The binder covers a patch of a bacterial histidine triad nucleotide-binding protein where a strand runs into a loop beside a helix, presenting charged, aromatic and aliphatic side chains.

The target's sequence: MADCLFCRMIDKELNASVVYEDKYVFAINDINPQAPVHVLIMPKQHISSLDDATEQNLELLGHIQLRAREIARQLGLEGHFRLTTNCGEKAGQRVFHLHYHLLGGDLLDVGVGQGVK

The starting binder, a nanobody: QVQLVETGGGLVQPGGSLRLSCTASGFYITSYDMNWVRQAPGKGLEWLSSISAFDGKTTYADSVKGRFTISRDNAKNTLYLQMNSLQPDDTAVYFCAREDIYDPKNELDYWGQGTQVTVSS

Predicted structure:
Amino acid sequence: MADCLFCRMIDKELNASVVYEDKYVFAINDINPQAPVHVLIMPKQHISSLDDATEQNLELLGHIQLRAREIARQLGLEGHFRLTTNCGEKAGQRVFHLHYHLLGGDLLDVGVGQGVK
Amino acid sequence: QVQLVETGGGLVQPGGSLRLSCTASGFYITSYDMNWVRQAPGKGLEWLSSISAFDGKTTYADSVKGRFTISRDNAKNTLYLQMNSLQPDDTAVYFCAREDIYDPKNELDYWGQGTQVTVSS
């Protein structure tokens, strides 16, 4: 969508620090990292949130999760990463394009409830 | 170990129909975009149709839209091209091809050997 920040990055209208890209998945470094590794992973297709996904997205969602695993391995996080997604403003979602936060690099700051938004 | 095998070609009269099959081994056809491409005698390759990984969305070249239908049977790992209203200009070798969706260039990385379709009176 033309007014979506992530869609504009995917379409190369805005610059982004790209970590991984394939035909269906786009992954970038977060500009405000909350851990030593903080990567945002998303479908190129605009889906506003996980609540907006449909059964037609079943295999796409699986593909995203497997790409997150591979990105973690490439970044030295095999077996030691957190993958989260926020659904909706009250759960801390700020950009309404479905995305996952891949977090890693020592401890994820041992604190329970240190969430990303 | 990736292999694509086309079948179903042959000789058909103008206005006739054929159904091509492409059986895949070494990968799941639901995990890749799959394509039909043809090469008429003395001509270059012409892309005809695609079916997308994951959601199965189909697209067609204008030259075949309305006459050709791409589909797949996931349990048989087989891609199909139903061709109706065939004309002599449809005479070609027909290939199925796998698209490398893991590279943003999306190049066709594996091809079958092709099946001949001849439309002639």
């Amino acid at each position: 969508m033309a007014d979506c920040l992530f869609c504009r990055m995917i379409d190369k209208e805005l610059n982004a620090s790209v970590v991984y890209e394939d035909k269906y998945v786009f992954a970038i470094n977060d500009i405000n990292p909350q851990a030593p590794v903080h990567v945002l992973i998303m479908p190129k297709q605009h889906i506003s949130s996980l609540d907006d996904a449909t059964e037609q997205n079943l295999e796409l969602l699986g593909h995203i999760q497997l790409r997150a695993r591979e990105i973690a391995r490439q970044l030295g996080l095999e077996g030691h990463f957190r993958l989260t997604t926020n659904c909706g403003e009250k759960a801390g979602q700020r950009v309404f394009h479905l995305h996952y936060h891949l977090l890693g690099g020592d401890l994820l700051d041992v604190g329970v409830g240190q969430g990303v938004k | 170990q990736v292999q694509l095998v086309e079948t179903g070609g042959g000789l058909v009269q103008p206005g006739g129909s054929l159904r091509l099959s492409c059986t895949a081994s070494g990968f799941y056809i639901t995990s890749y975009d799959m394509n039909w491409v043809r090469q008429a005698p003395g001509k270059g390759l012409e892309w005809l149709s695609s079916i997308s990984a994951f959601d199965g969305k189909t697209t067609y070249a204008d030259s075949v839209k309305g006459r050709f239908t791409i589909s797949r049977d996931n349990a048989k790992n087989t891609l199909y091209l139903q061709m109706n209203s065939l004309q002599p200009d449809d005479t070609a070798v027909y290939f199925c091809a796998r698209e490398d969706i893991y590279d943003p260039k999306n190049e066709l990385d594996y091809w079958g050997q092709g099946t001949q379709v001849t439309v002639s009176s």

Nothing here is measured; structures and outcomes alike are computed. Numbering is sequential along each chain rather than by an antibody scheme. Every substitution is made in the best binder so far, the incumbent.

## Position 29

What does I to F at position 29 do to affinity for the target? It raises the predicted affinity, and this design becomes the incumbent. Neither residue at this CDR1 position keeps hold of the target, so the effect is presumably indirect. Elsewhere, the binder's S52 gains a hydrogen bond to target Y24, its A53 eases off that ring, and its E99 settles against target K23.

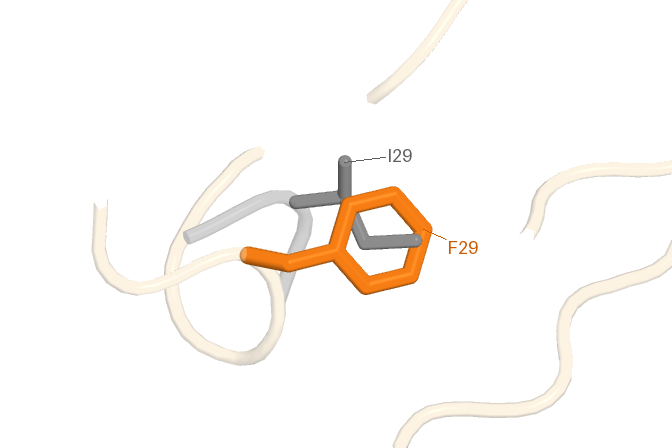
I to F at position 29, old side chain gray and new orange, with no target residue (blue in other close-ups) near enough to draw. These views use one predicted model apiece and draw its polar contacts as dashes; some don't hold up in repeat predictions, and the text doesn't count them.

## Positions 102 and 104

Will the target be bound less tightly after Y to W at position 102 and P to H at position 104? Yes, far less tightly, by prediction. In the incumbent's CDR3, Y102 rests on the target's helical H63 and R67, while P104 grazes target E21 and D22. The larger rings may not fit, but this design cannot be placed reliably.

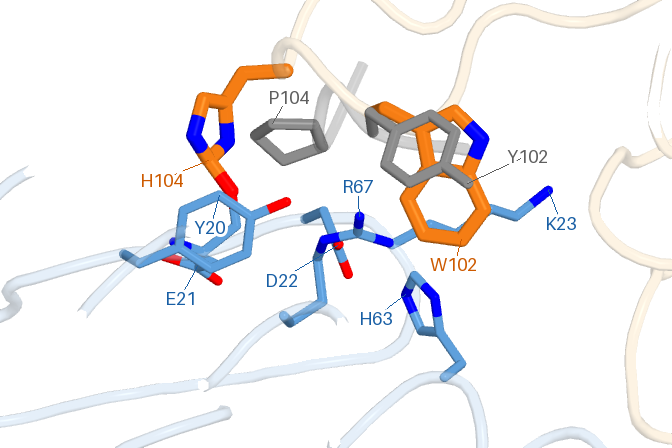
Y to W at position 102 and P to H at position 104, with target E21, D22, H63 and R67.

## Positions 52 and 54

Do S to I at position 52 and F to T at position 54 undermine what the incumbent does well? Yes, they severely undermine modelled binding, leaving no trustworthy pose. CDR2 gives up both the hydroxyl bonded to target Y24 and the ring lying against target Y24, E59, L60 and H63. Either loss could matter.

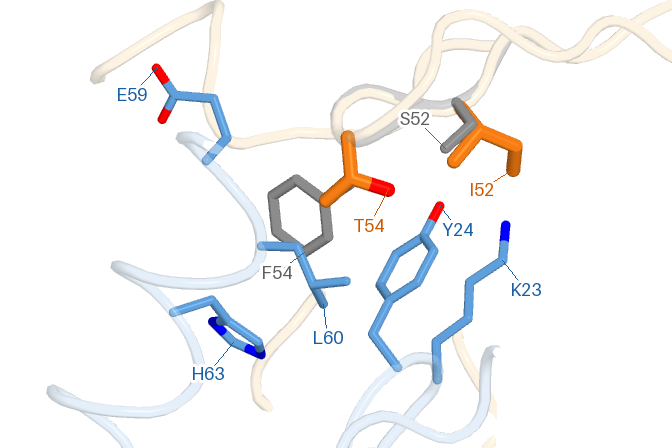
S to I at position 52 and F to T at position 54, overlaid on the incumbent's pose near target Y24, L60 and H63.

## Position 33

Is D to N at position 33 likely to strengthen binding? No, it is expected to weaken it greatly. In CDR1, D33 forms a salt bridge with target K23 and a hydrogen bond with target Y24. Asparagine is similar in shape but neutral, and yields no dependable pose, suggesting that the charge matters.

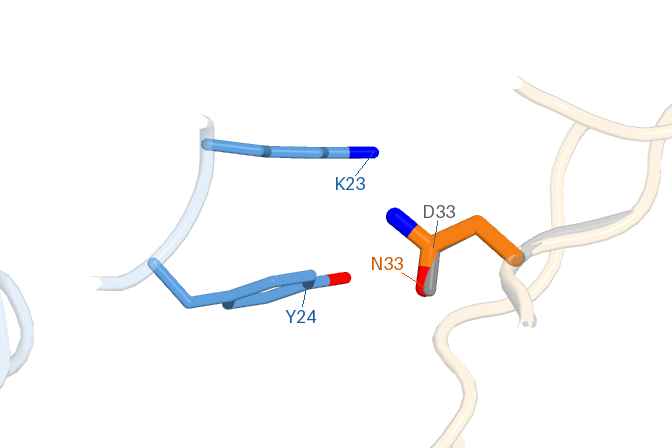
D to N at position 33, overlaid on the incumbent's pose beside target K23 and Y24.

## Positions 28 and 52

Compared with the incumbent, does binding improve with Y to K at position 28 and S to W at position 52? No, predicted binding declines, and the pose is uncertain. The binder's Y28 only brushes target E59, so crowding by tryptophan, where serine bonds to target Y24, is a plausible but unproven cause.

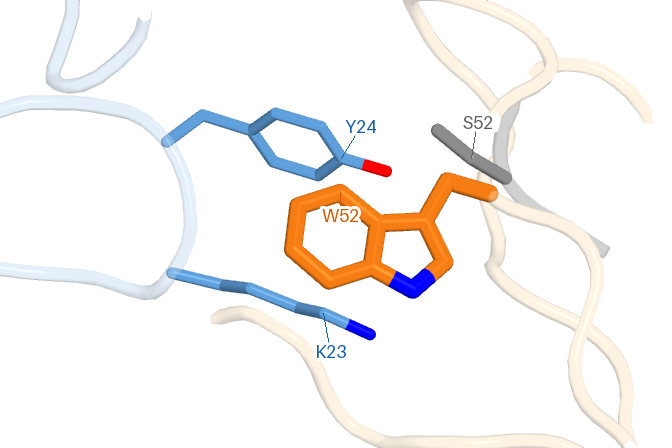
S to W at position 52, beside target K23 and Y24.

## Positions 33 and 104

What do D to F at position 33 and P to K at position 104 do to affinity? They lower it sharply in the prediction, and no clear pose emerges. Phenylalanine cannot replace the salt bridge to target K23, though the new lysine may share the blame.

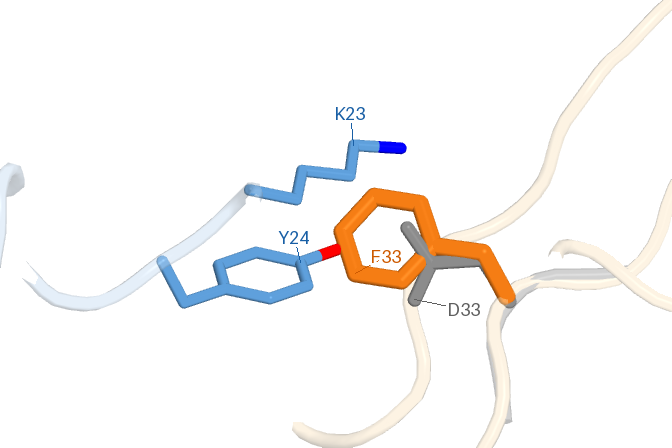
D to F at position 33, overlaid on the incumbent's pose beside target K23 and Y24.

## Positions 28 and 106

Will the target be held less tightly after Y to R at position 28 and N to I at position 106? No, about equally tightly, as modelled, so the incumbent stays. Arginine gains a salt bridge to target E59, and isoleucine leans on target K23 as asparagine does, while the binder's D33 loses its packing there. An added salt bridge need not bring a net gain.

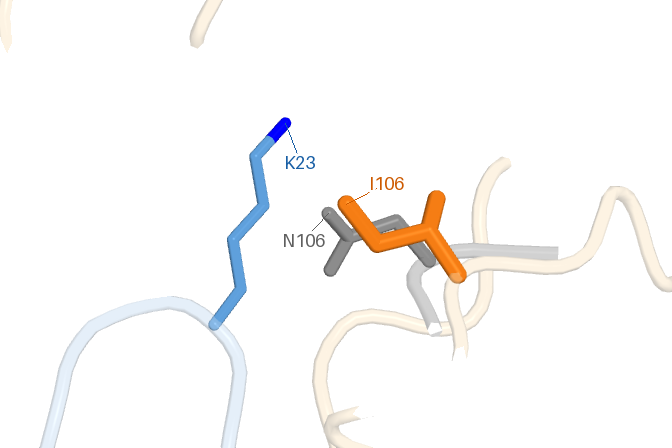
N to I at position 106, beside target K23.

## Positions 52 and 104

Do S to E at position 52 and P to D at position 104 undermine the incumbent's strengths? No, the design is predicted to keep pace, without displacing it. The hydrogen bond from position 52 to target Y24 goes, and the aspartate pairs with target K44 but sits near the like-charged target E21. Target K23 gains a backbone hydrogen bond with binder D103 and loses packing from binder E99 and N106. These changes seem to cancel.

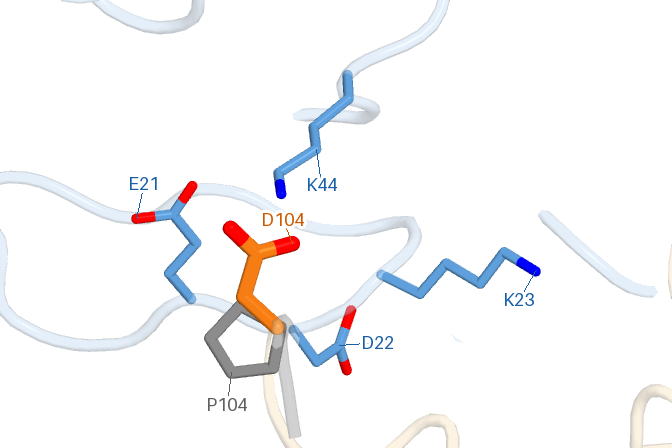
P to D at position 104, among target E21, D22, K23 and K44.

## Positions 54 and 101

Are F to S at position 54 and I to Y at position 101 likely to strengthen binding? No, computed binding is much weaker, with no credible pose. The incumbent's I101 nestles against target K23 and Y24, hydrogen bonding to that lysine backbone to backbone. Tyrosine may be too bulky there, while serine removes a broad hydrophobic contact in CDR2.

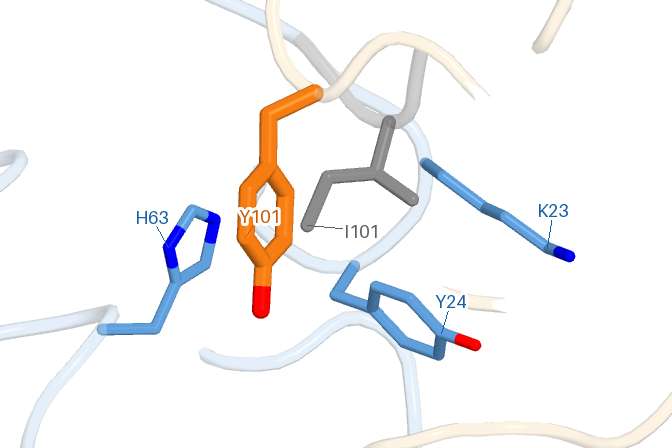
I to Y at position 101, overlaid on the incumbent's pose near target K23, Y24 and H63.

## Position 101

Does I to H at position 101 improve on the incumbent's binding? No, predicted binding falls steeply. The complex cannot be modelled with confidence, but a flat, polar ring appears to be a poor replacement for an aliphatic side chain against target K23 and Y24.

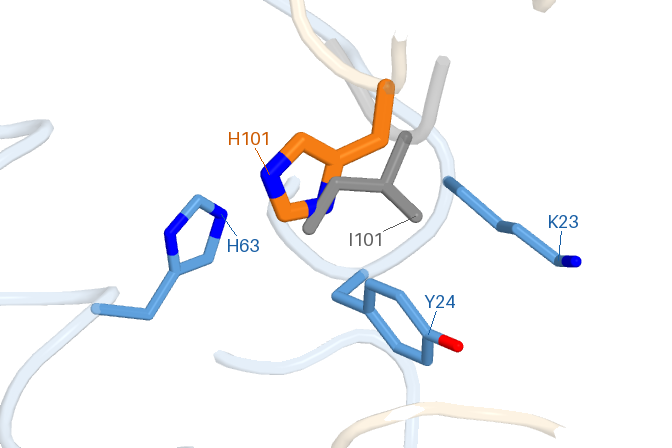
I to H at position 101, near target K23, Y24 and H63.

## Positions 33 and 54

What do D to S at position 33 and F to S at position 54 do to affinity? They greatly lower the computed affinity and leave the pose unresolved. Serine supplies neither the charge facing target K23 nor the hydrophobic surface facing target L60, so both substitutions may contribute.

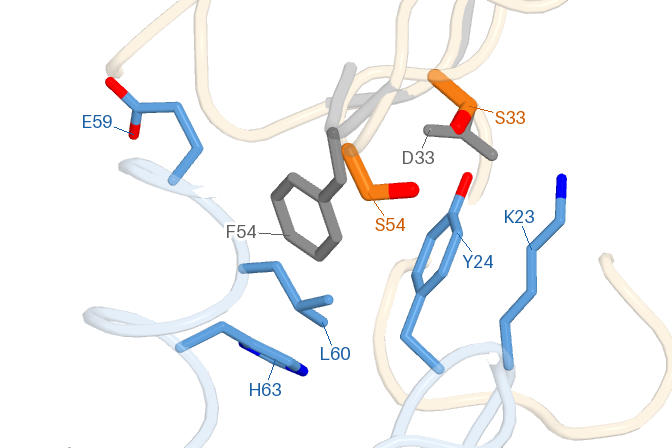
D to S at position 33 and F to S at position 54, overlaid on the incumbent's pose near target K23, Y24 and L60.

## Positions 102 and 104 again

Will the target be bound less tightly after Y to L at position 102 and P to G at position 104? Yes, less tightly, by prediction. Leucine reaches target R67 but misses target H63. The binder's I101 also loses its backbone bond to target K23, perhaps because glycine loosens CDR3. New hydrogen bonds to target E59 and Y24 apparently do not compensate.

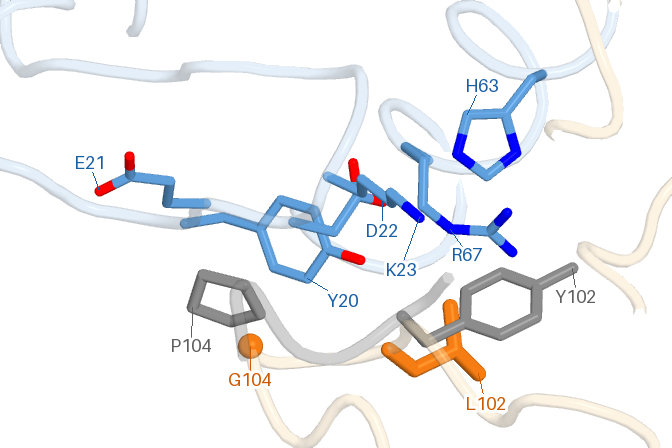
Y to L at position 102 and P to G at position 104, with target K23, H63 and R67.

## Positions 33 and 53

Do D to I at position 33 and A to R at position 53 undermine the incumbent's hold? Yes, predicted binding suffers heavily, and no reliable placement is found. The acid facing target K23 is gone again, and a long cation replaces an alanine that just skims target Y24 and E59.

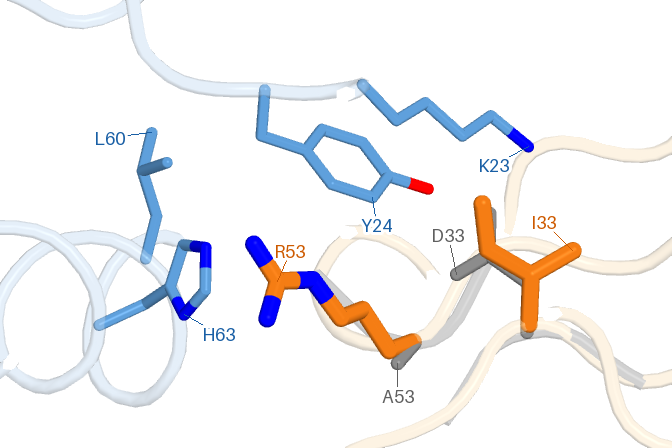
D to I at position 33 and A to R at position 53, overlaid on the incumbent's pose near target K23 and Y24.

## Positions 55 and 56

Are D to I at position 55 and G to P at position 56 likely to strengthen binding? Yes, they are predicted to, and this design becomes the incumbent. The aspartate hardly meets target Q56, whereas isoleucine lies against target Y24, plausibly extending CDR2's hydrophobic face. Proline brushes target Q56 and may stiffen the loop; their shares cannot be separated.

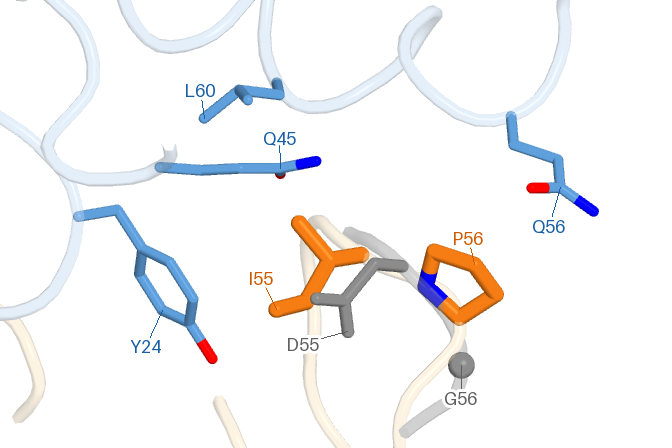
D to I at position 55 and G to P at position 56, near target Y24, Q56 and L60.

## Positions 99 and 106

Against this incumbent, does binding improve with E to Y at position 99 and N to D at position 106? No, modelled binding declines. Tyrosine touches target K23 but forfeits glutamate's salt bridge, and aspartate drops asparagine's contact with the same lysine. A looser grip on it probably explains the result.

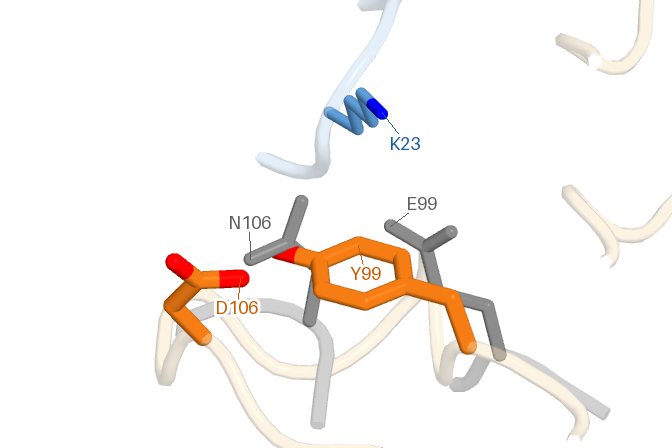
E to Y at position 99 and N to D at position 106, around target K23.

## Positions 54 and 104

What do F to V at position 54 and P to S at position 104 do to affinity? They raise the predicted affinity greatly, giving a new incumbent. Valine keeps contact with target Y24, L60 and H63, and its backbone now hydrogen bonds to that of L60, which binder I55 also reaches. A smaller hydrophobic residue may let CDR2 sit closer. Serine touches target E21 more lightly than proline does in the previous incumbent, and may contribute too.

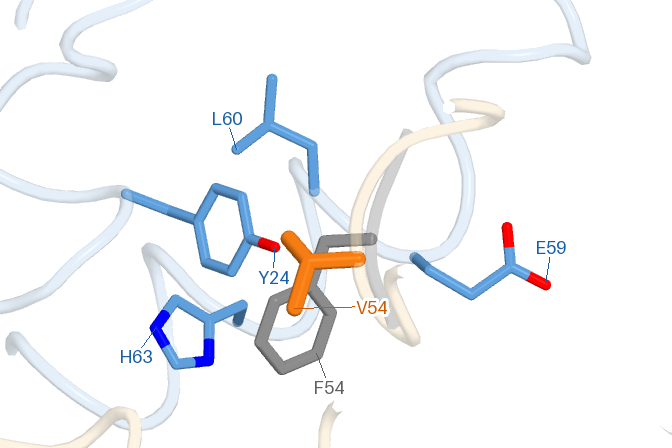
F to V at position 54, beside target Y24, E59, L60 and H63.

## Position 101 again

Will the target be bound less tightly after I to Y at position 101 alone? Yes, much less tightly, as computed. The backbone bond to target K23 survives, but the side chain leaves target K23 and Y24 for D22 and H63. The binder's Y102 loses target H63 and R67, apparently displaced by its new neighbour.

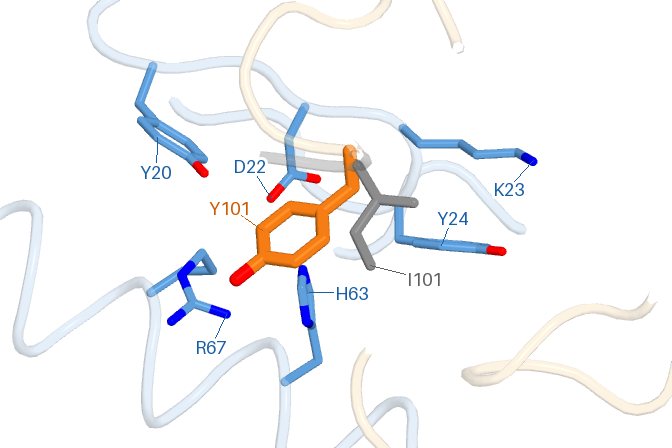
I to Y at position 101, with target D22, K23, Y24, H63 and R67.

## What the predictions favor

The best design of the series carries F29, V54, I55, P56 and S104. Its modelled interface is confident, and it ranks far above the start.

Its sequence: QVQLVETGGGLVQPGGSLRLSCTASGFYFTSYDMNWVRQAPGKGLEWLSSISAVIPKTTYADSVKGRFTISRDNAKNTLYLQMNSLQPDDTAVYFCAREDIYDSKNELDYWGQGTQVTVSS

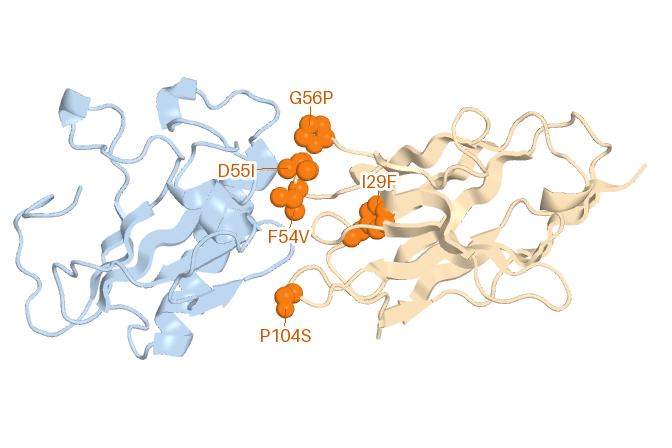
The whole final complex, target pale blue and binder pale orange, with side chains that differ from the start as orange spheres.

The predictions favor a binder that surrounds the target's K23 and Y24, using acids at positions 33 and 99 for the lysine's charge and isoleucine at 101 against both side chains. Toward the target's helix, they favor a compact hydrophobic residue at 54, isoleucine at 55 spanning target Y24 and L60, and tyrosine at 102 on target H63 and R67. The evidence is cleanest for binder D33 and I101, each changed alone; the other preferences here rest on paired substitutions.

Binder positions 28, 104 and 106 accept some variation. The predictions argue against removing either acid, placing a ring at 101 and, less certainly, using small polar residues at 54 or bulky hydrophobic ones at 52.